# A nanobody against a STAS protein

Our target is the sulfate transporter/antisigma-factor antagonist STAS from Planctomycetaceae.

Target sequence: MIQTSYETEVEADTIVVGFREISRFYCDGLGQELQAELEREEFARCKHILVDCEQLHYANSQFVEVLLRLSRLCEEKEGRFALCCLQDFLQQVFQVTRLESRWPVYASRDAALTELNGS

Starting nanobody, numbered sequentially along the chain: QVQLQESGGGLVQAGGSLRLSCAASGTILSDYGNGWYRQAPGKEREFVATIITSELTNYADSVKGRFTISRDNAKNTVYLQMNSLKPEDTAVYYCAVINFGPSRLLYWGQGTQVTVSS

Structure prediction before any mutation:
């Protein structure tokens, strides 16, 4: 279930993690598994992680724990962590919790990749 | 059915400390984001602090370094430790539960008054 609920891609120096429309988050199992996936050799040269939320229509506190784990992986590589394409409900959550001041949020995947890869 | 009860407010002199508590029933706080917001007379309600996990907290710049949010999951209670209080901290403080799903975003407590005299 968890491994079929997300996709990973490499775009230049950035790993893009996309969640499927029917994705649901479970506790540490998803976060640990995704972190282990992204630590594999094939992602070794990538410093940045972008979470693409276009297909993410449901979330809970475990989703934020996954984000925290990914952001720490970026910190270890001295890279940047960002999100894009938040649905309206999640955008409001980020605003009221001030998560948008902790992690950059972009309106589109292209805008995010330009900023992450173009510095 | 979510019920939030704040306590610990009161009158304190500038430089003093207070600890606010928010006990919850009808929900499990650790499944959600939790926060403290405040509203001074004639002003809009403003963000003070949030906690999503023990490792993920956020603070308004005006309180950073002075206030600490924490949560005791066994007691289903969120706290706000307020140190080095200033007159501008005077407000009604509201506890909130923040839903991450597409339904209702925020659930509010009744509020507790904090008054900081100079």
């Amino acid at each position: 279930m968890i491994q079929t609920s997300y996709e990973t891609e490499v775009e230049a120096d950035t790993i893009v993690v996309g969640f499927r429309e029917i994705s649901r988050f479970y506790c540490d199992g998803l976060g640990q598994e995704l972190q282990a996936e992204l630590e594999r050799e094939e992602f070794a040269r990538c410093k940045h992680i972008l979470v693409d939320c276009e297909q993410l229509h449901y979330a809970n506190s475990q989703f934020v724990e996954v984000l925290l784990r990914l952001s720490r992986l970026c910190e270890e590589k001295e890279g940047r962590f960002a999100l894009c394409c938040l649905q309206d409900f999640l955008q409001q959550v980020f605003q009221v919790t001030r998560l948008e001041s902790r992690w950059p949020v972009y309106a589109s995947r292209d805008a995010a990749l330009t900023e992450l890869n173009g510095s | 059915q979510v019920q939030l009860q704040e306590s610990g407010g009161g009158l304190v002199q500038a430089g003093g400390s207070l600890r606010l508590s928010c006990a919850a029933s009808g929900t499990i706080l650790s499944d959600y984001g939790n926060g403290w917001y405040r509203q001074a007379p004639g002003k809009e309600r403003e963000f003070v602090a949030t906690i999503i996990t023990s490792e993920l907290t956020n603070y308004a710049d005006s309180v950073k370094g002075r206030f600490t949010i924490s949560r005791d999951n066994a007691k289903n209670t969120v706290y706000l430790q307020m140190n080095s209080l200033k007159p501008e901290d005077t407000a009604v403080y509201y506890c909130a539960v923040i839903n991450f799903g597409p339904s209702r975003l925020l659930y509010w407590g009744q509020g507790t008054q904090v008054t900081v005299s100079s």

No affinity measurements lie behind what follows; structures and outcomes alike are computed predictions.

## 1. p.Leu56Val/p.Pro102Leu

With p.Leu56Val/p.Pro102Leu in place, the binder is predicted to match the parent sequence, our best design so far. In CDR2, Leu56 lies against the target's Val64, Leu99 and Arg102, and valine trades Leu99 for Leu68, staying on hydrophobic surface. In CDR3, Pro102 rests on the target's Phe89, which leucine only grazes. We keep neither mutation.

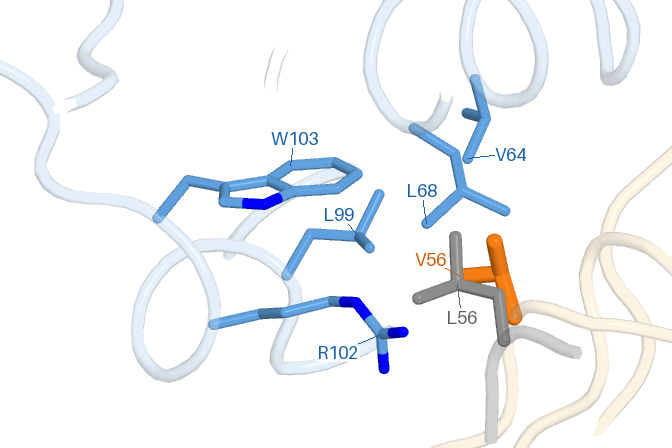
Here is p.Leu56Val, old side chain in gray and new in orange, with the target's Val64, Leu68, Leu99 and Arg102 in blue. Only one of the repeated predictions is pictured each time, with dashes for its possible hydrogen bonds; the discussion ignores those that don't recur across predictions.

## 2. p.Leu56Ser/p.Gly101Asp

Next comes p.Leu56Ser/p.Gly101Asp, and binding is likely looser than for the parent sequence. Small, polar serine hardly reaches the target's Val64, Leu99 and Arg102, which leucine covers. In CDR3, aspartate adds a charge but only brushes the target's Phe89, as glycine does. Either change could be costly, and we drop both.

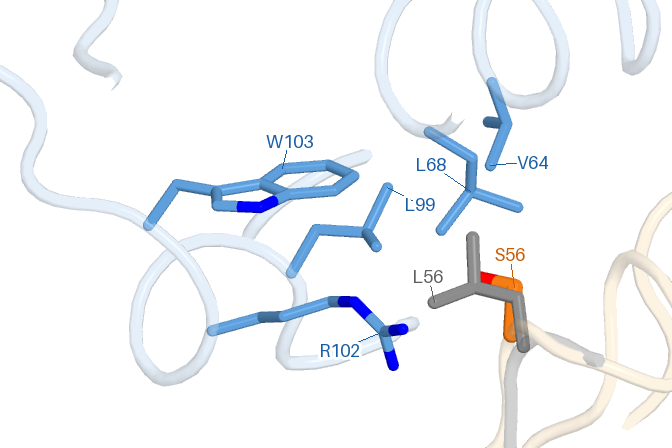
We see p.Leu56Ser beside the target's Val64, Leu68, Leu99 and Arg102.

## 3. p.Ile52Val/p.Leu106Phe

Given p.Ile52Val/p.Leu106Phe, we would expect improved binding. Valine in CDR2 keeps the target's Val64 and Thr97 but lets go of Leu99. In CDR3, phenylalanine settles against the target's Val96, which leucine scarcely reaches. Added hydrophobic contact may outweigh the hydrogen bonds that binder Tyr37 and Thr50 lose, though we cannot divide the credit. This becomes the parent sequence.

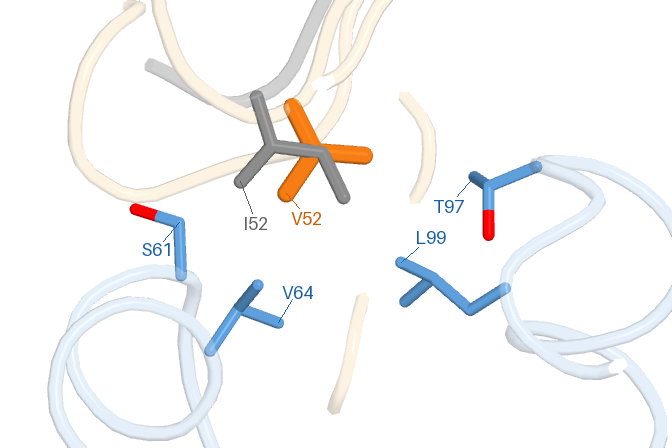
This is p.Ile52Val among the target's Ser61, Val64, Thr97 and Leu99.

## 4. p.Gly101Arg/p.Leu105Tyr

The binder bearing p.Gly101Arg/p.Leu105Tyr is predicted to stick far worse than the parent sequence. Arginine reaches the target's Tyr58, and binder Tyr37 and Thr50 regain their hydrogen bonds. But look at CDR3 position 105: leucine nestles against Gln92, Val93 and Val96 on a target helix, while tyrosine finds no stable contact. That loss is a plausible cause, although arginine may contribute. We discard the pair.

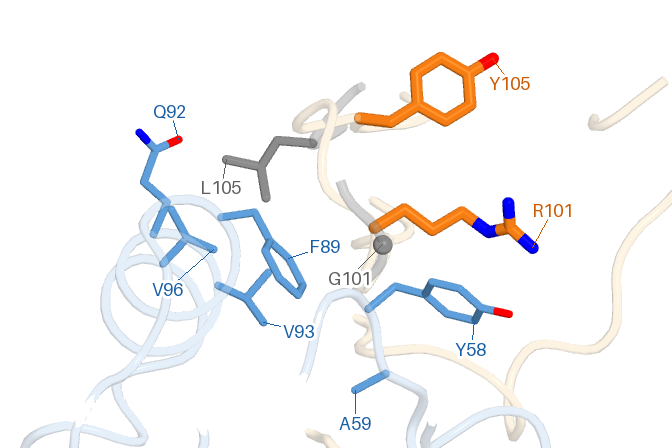
Both p.Gly101Arg and p.Leu105Tyr appear with the target's Tyr58, Phe89, Gln92, Val93 and Val96.

## 5. p.Phe100Pro

With p.Phe100Pro in place, the binder is predicted to fall far below the parent sequence. Phe100, in CDR3, spans the target's loop residues Ala59 and Asn60 and helical Ser61, Val64 and Val93. With proline, no reliable binding position emerges. Losing the large ring, constraining the backbone, or both could explain that. Phenylalanine stays.

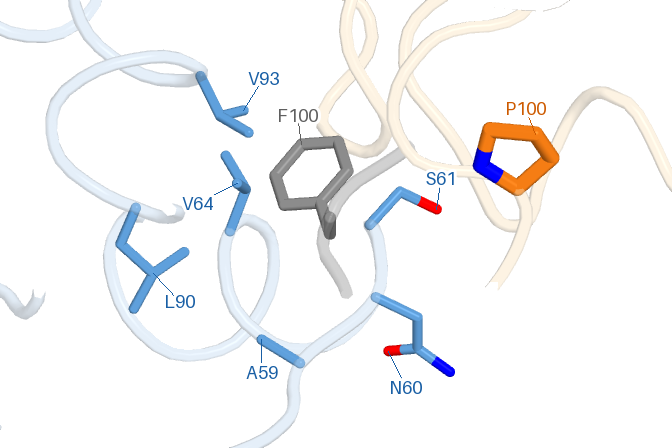
Laid onto the parent's pose, p.Phe100Pro is shown with the target's Ala59, Asn60, Ser61, Val64 and Val93.

## 6. p.Phe100Pro/p.Leu105Phe

For p.Phe100Pro/p.Leu105Phe, binding is likely far looser than for the parent sequence. Again the complex is too uncertain for us to read new contacts. Proline alone already does this, so we learn only that phenylalanine in place of Leu105, facing the target's Gln92, Val93 and Val96, offers no rescue. We keep neither.

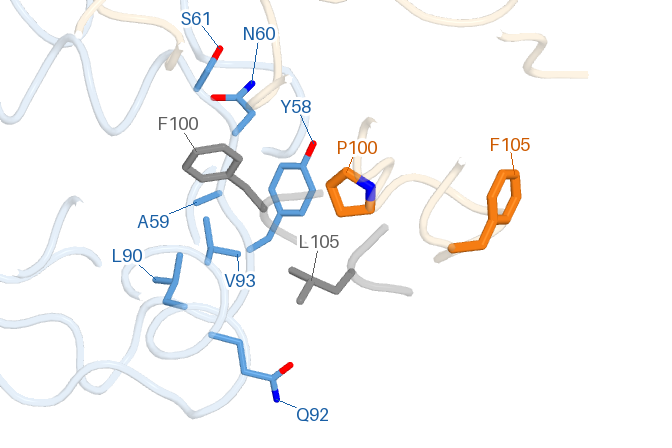
Here p.Phe100Pro/p.Leu105Phe is laid onto the parent's pose, near the target's Asn60, Ser61, Gln92 and Val93.

## 7. p.Leu56Trp

Given p.Leu56Trp, we would expect stronger binding. Leucine now contacts the target's Leu68, Leu99 and Arg102. Tryptophan gives up Leu68, keeps the others, adds Arg98 and hydrogen-bonds to the backbone of Thr97. An indole offers both a broad face for arginine and leucine side chains and an NH donor, which probably explains the gain. We carry it forward.

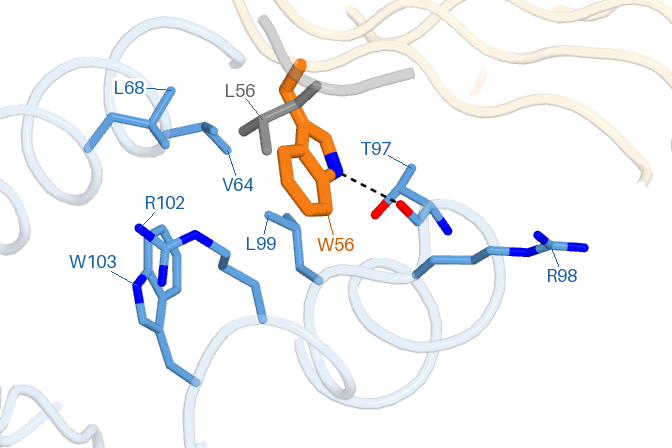
We see p.Leu56Trp with the target's Leu68, Thr97, Arg98, Leu99 and Arg102.

## 8. p.Gly101Asp/p.Pro102Tyr

The binder bearing p.Gly101Asp/p.Pro102Tyr is expected to hold on less well than the parent sequence. Tyrosine meets the target's Tyr58 and Phe89 just as proline does, and aspartate stays as peripheral as glycine. Binder Phe100 loses the target's Ser61 but gains a backbone hydrogen bond to Ala59. Perhaps the glycine–proline pair helps shape CDR3; we retain it.

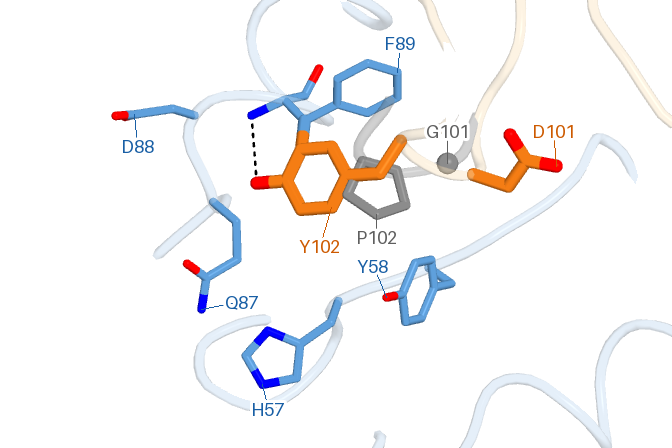
This view shows p.Gly101Asp/p.Pro102Tyr near the target's His57, Tyr58, Asp88 and Phe89.

## 9. p.Asp31His

With p.Asp31His in place, the binder is predicted to equal the parent sequence. This CDR1 residue bonds backbone to backbone with the target's Ser61. Histidine preserves that link and adds further backbone hydrogen bonding to Ser61, with no evident benefit. Aspartate stays.

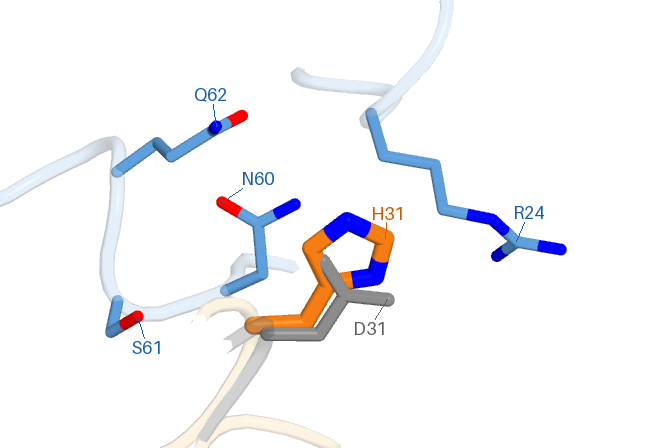
Here is p.Asp31His beside the target's Arg24, Asn60, Ser61 and Gln62.

## 10. p.Ser30Asn/p.Phe106Tyr

Now take p.Ser30Asn/p.Phe106Tyr, likely on par with the parent sequence. Asparagine in CDR1 retains serine's backbone hydrogen bond to the target's Ser61 and adds one to Gln62. Tyrosine covers the target's Val96 as phenylalanine does, though binder Ile98 slips off it. The chemistry changes little, and we adopt neither.

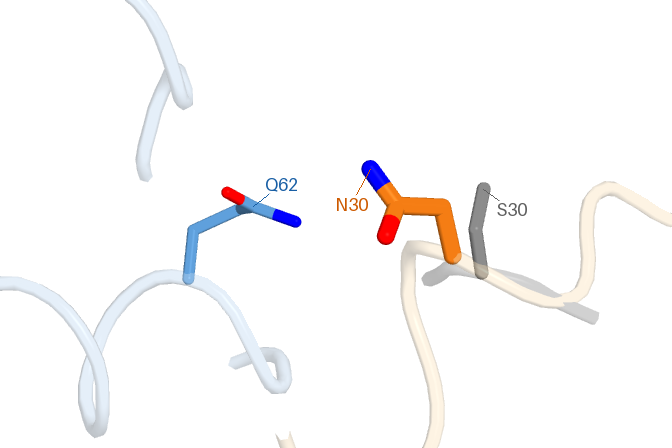
We see p.Ser30Asn next to the target's Gln62.

## 11. p.Ile28Thr

Given p.Ile28Thr, we would expect essentially unaltered binding. Neither residue at this CDR1 position makes lasting contact with the target, so the added polarity presumably goes unnoticed. The parent sequence stands.

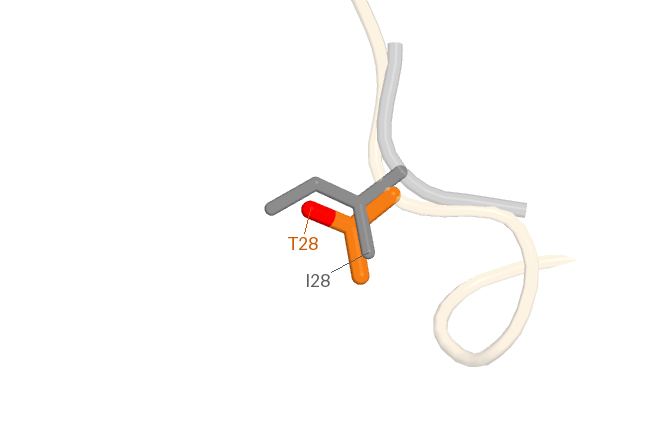
This is p.Ile28Thr, with no target residue close enough to draw.

## 12. p.Val52Ile/p.Phe100Leu

The binder bearing p.Val52Ile/p.Phe100Leu is predicted to grip far more weakly than the parent sequence. Isoleucine recovers the target's Leu99, but leucine loses Ala59 and Val64 from phenylalanine's footprint. Binder Thr53, Ile98 and Leu105 also shed contacts with target valines. A smaller residue at 100 may unsettle the surrounding interface, though it is not isolated here. We drop both.

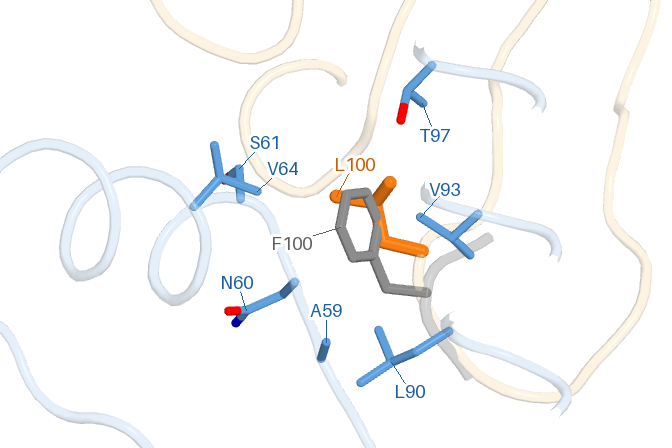
Here p.Phe100Leu sits among the target's Ala59, Asn60, Ser61, Val64 and Val93.

## 13. p.Tyr32Asn/p.Thr57Ile

With p.Tyr32Asn/p.Thr57Ile in place, the binder is predicted to outperform the parent sequence. Position 32, in CDR1, only skims the target's Ser61 before and after. Position 57, in CDR2, has no persistent contact either way. The contacts do not explain this gain, and both mutations go forward together.

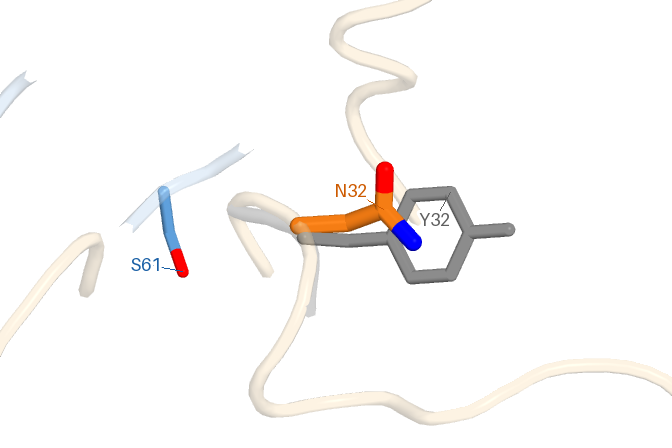
We see p.Tyr32Asn near the target's Ser61.

## 14. p.Val52Ile/p.Ile98Leu

For p.Val52Ile/p.Ile98Leu, binding is likely looser than for the parent sequence. Isoleucine at 52 meets the same target residues as valine: Ser61, Val64 and Thr97. In CDR3, leucine keeps the target's Val96 but loses Thr97, while framework Phe47 leaves the target's Arg98. Side-chain shape may matter around Thr97, but either mutation could be responsible. Neither stays.

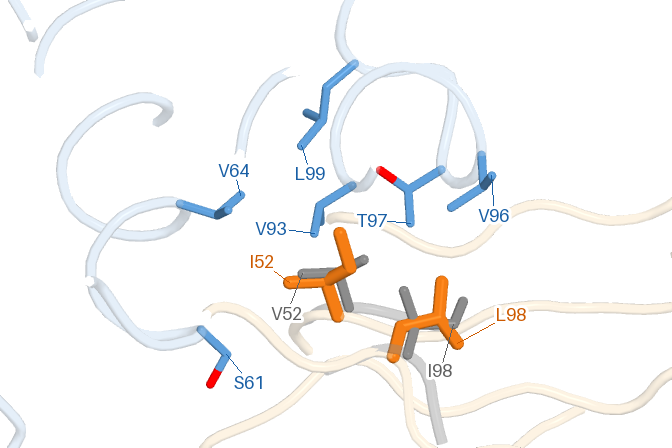
This shows p.Val52Ile/p.Ile98Leu around the target's Ser61, Val64, Val96 and Thr97.

## 15. p.Asp31His/p.Asn99Tyr

Given p.Asp31His/p.Asn99Tyr, we would expect much the same binding. Histidine preserves the backbone link to the target's Ser61. Tyrosine in CDR3, like asparagine, only grazes the target's Val93, so its ring apparently finds little to cover. We keep the parent sequence.

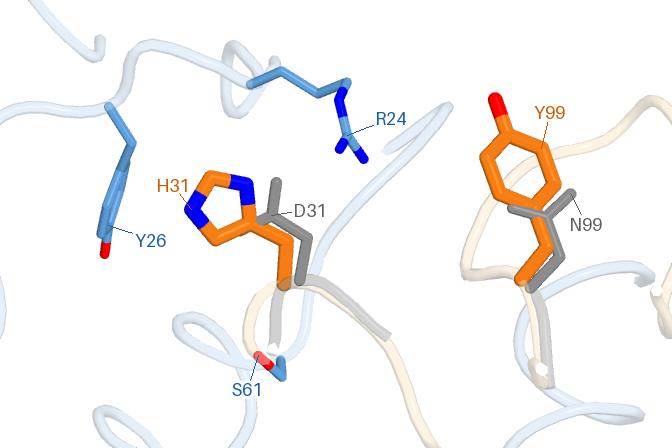
Here is p.Asp31His/p.Asn99Tyr with the target's Arg24, Tyr26 and Ser61.

## 16. p.Thr53Glu/p.Phe100Leu

The binder bearing p.Thr53Glu/p.Phe100Leu is predicted to stick far worse than the parent sequence. Glutamate in CDR2 keeps threonine's contacts with the target's Val64 and Glu65, but puts like charges together. Leucine gains a backbone hydrogen bond to the target's Ala59 yet loses Ser61 and Val64. As in candidate 12, Leu100 accompanies a large drop, making it the stronger suspect. We discard both.

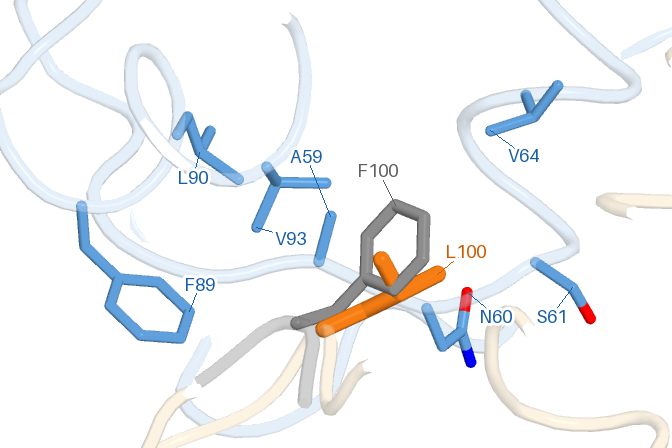
We see p.Phe100Leu with the target's Ala59, Asn60, Ser61, Val64 and Val93.

## 17. p.Asp31His

With p.Asp31His alone on the current parent sequence, predicted binding is about level. The backbone bond to the target's Ser61 persists, and binder Leu105 takes over from Pro102 against the target's Phe89. A main-chain bond plausibly cares little about the side chain. Aspartate remains.

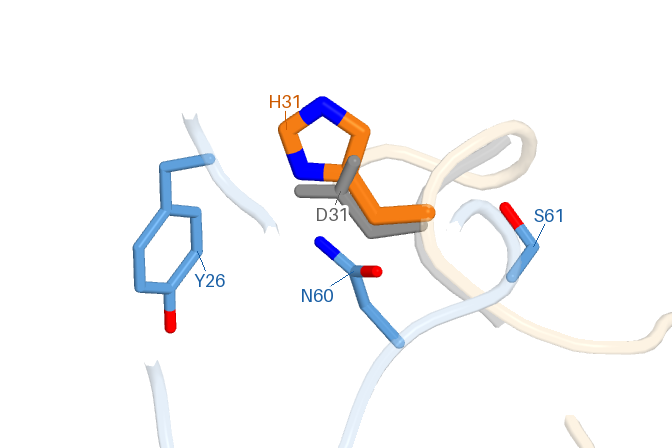
This is p.Asp31His near the target's Tyr26, Asn60 and Ser61.

## 18. p.Asp31Glu/p.Glu55Asp

Turning to p.Asp31Glu/p.Glu55Asp, binding is likely on par with the parent sequence. Glu31 keeps the bond to the target's Ser61 and reaches Tyr26. In CDR2, the shorter Asp55 loses the salt bridge to the target's Arg72. Either that bridge contributes little or the new contact offsets it. We take neither mutation.

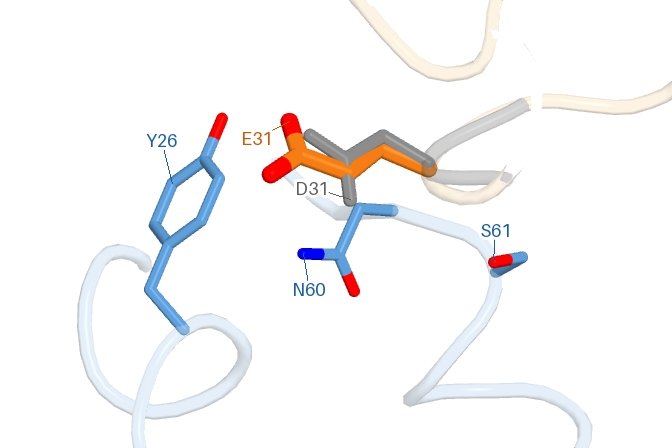
Here p.Asp31Glu lies beside the target's Tyr26, Asn60 and Ser61.

## 19. p.Phe106Trp

Given p.Phe106Trp, we would expect no real change in binding. Tryptophan rests on the target's Val96 just as phenylalanine does, so the smaller ring seems sufficient. Phenylalanine stays.

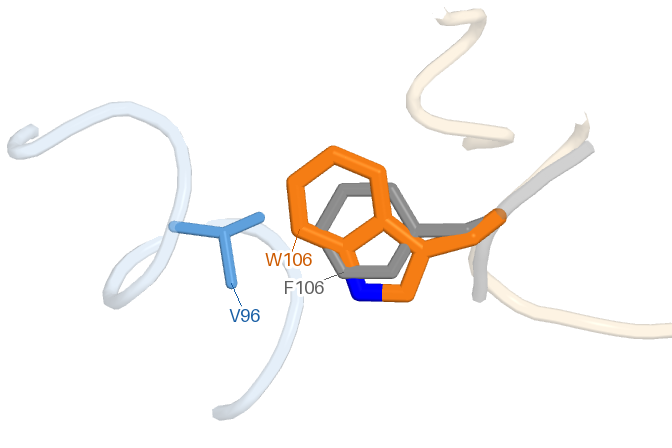
We see p.Phe106Trp against the target's Val96.

## What the predictions favor

Our best design is candidate 13, carrying p.Tyr32Asn/p.Ile52Val/p.Leu56Trp/p.Thr57Ile/p.Leu106Phe. It is predicted to bind far better than the starting nanobody, with a confidently modelled interface.

Final sequence: QVQLQESGGGLVQAGGSLRLSCAASGTILSDNGNGWYRQAPGKEREFVATIVTSEWINYADSVKGRFTISRDNAKNTVYLQMNSLKPEDTAVYYCAVINFGPSRLFYWGQGTQVTVSS

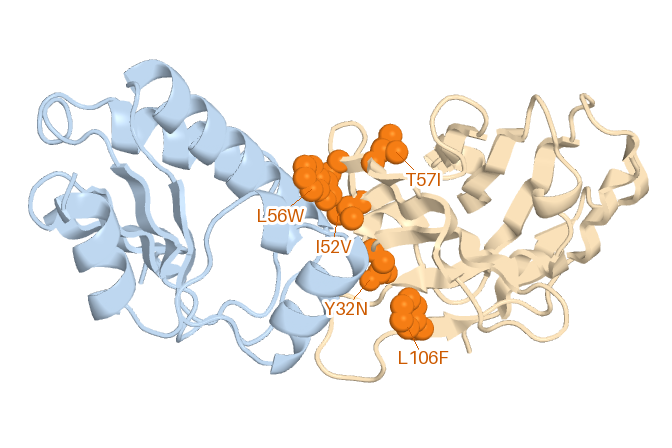
The whole final complex shows the target in pale blue and the binder in pale orange, with side chains that differ from the start as orange spheres.

So what does this target want? The predictions favor hydrophobic coverage of its helices, with hydrogen bonds to its backbone. On the binder, that means phenylalanine at 100, bridging the target's Val64 and Val93, and tryptophan at 56, lying against Arg98, Leu99 and Arg102 while bonding to Thr97. Around the target's Val96 and Thr97, they favor aliphatic Val52, Ile98 and Leu105, with an aromatic ring at 106, though the evidence for preferring these comes from paired mutations. Asn32 and Ile57 are favored together, for reasons we cannot see.

Binder positions 30 and 31 meet the target's Ser61 through backbone hydrogen bonds and appear tolerant of the substitutions tried. The predictions argue against proline at 100 and, less directly, against leucine there, serine at 56, tyrosine at 105 and a charged residue in place of Gly101.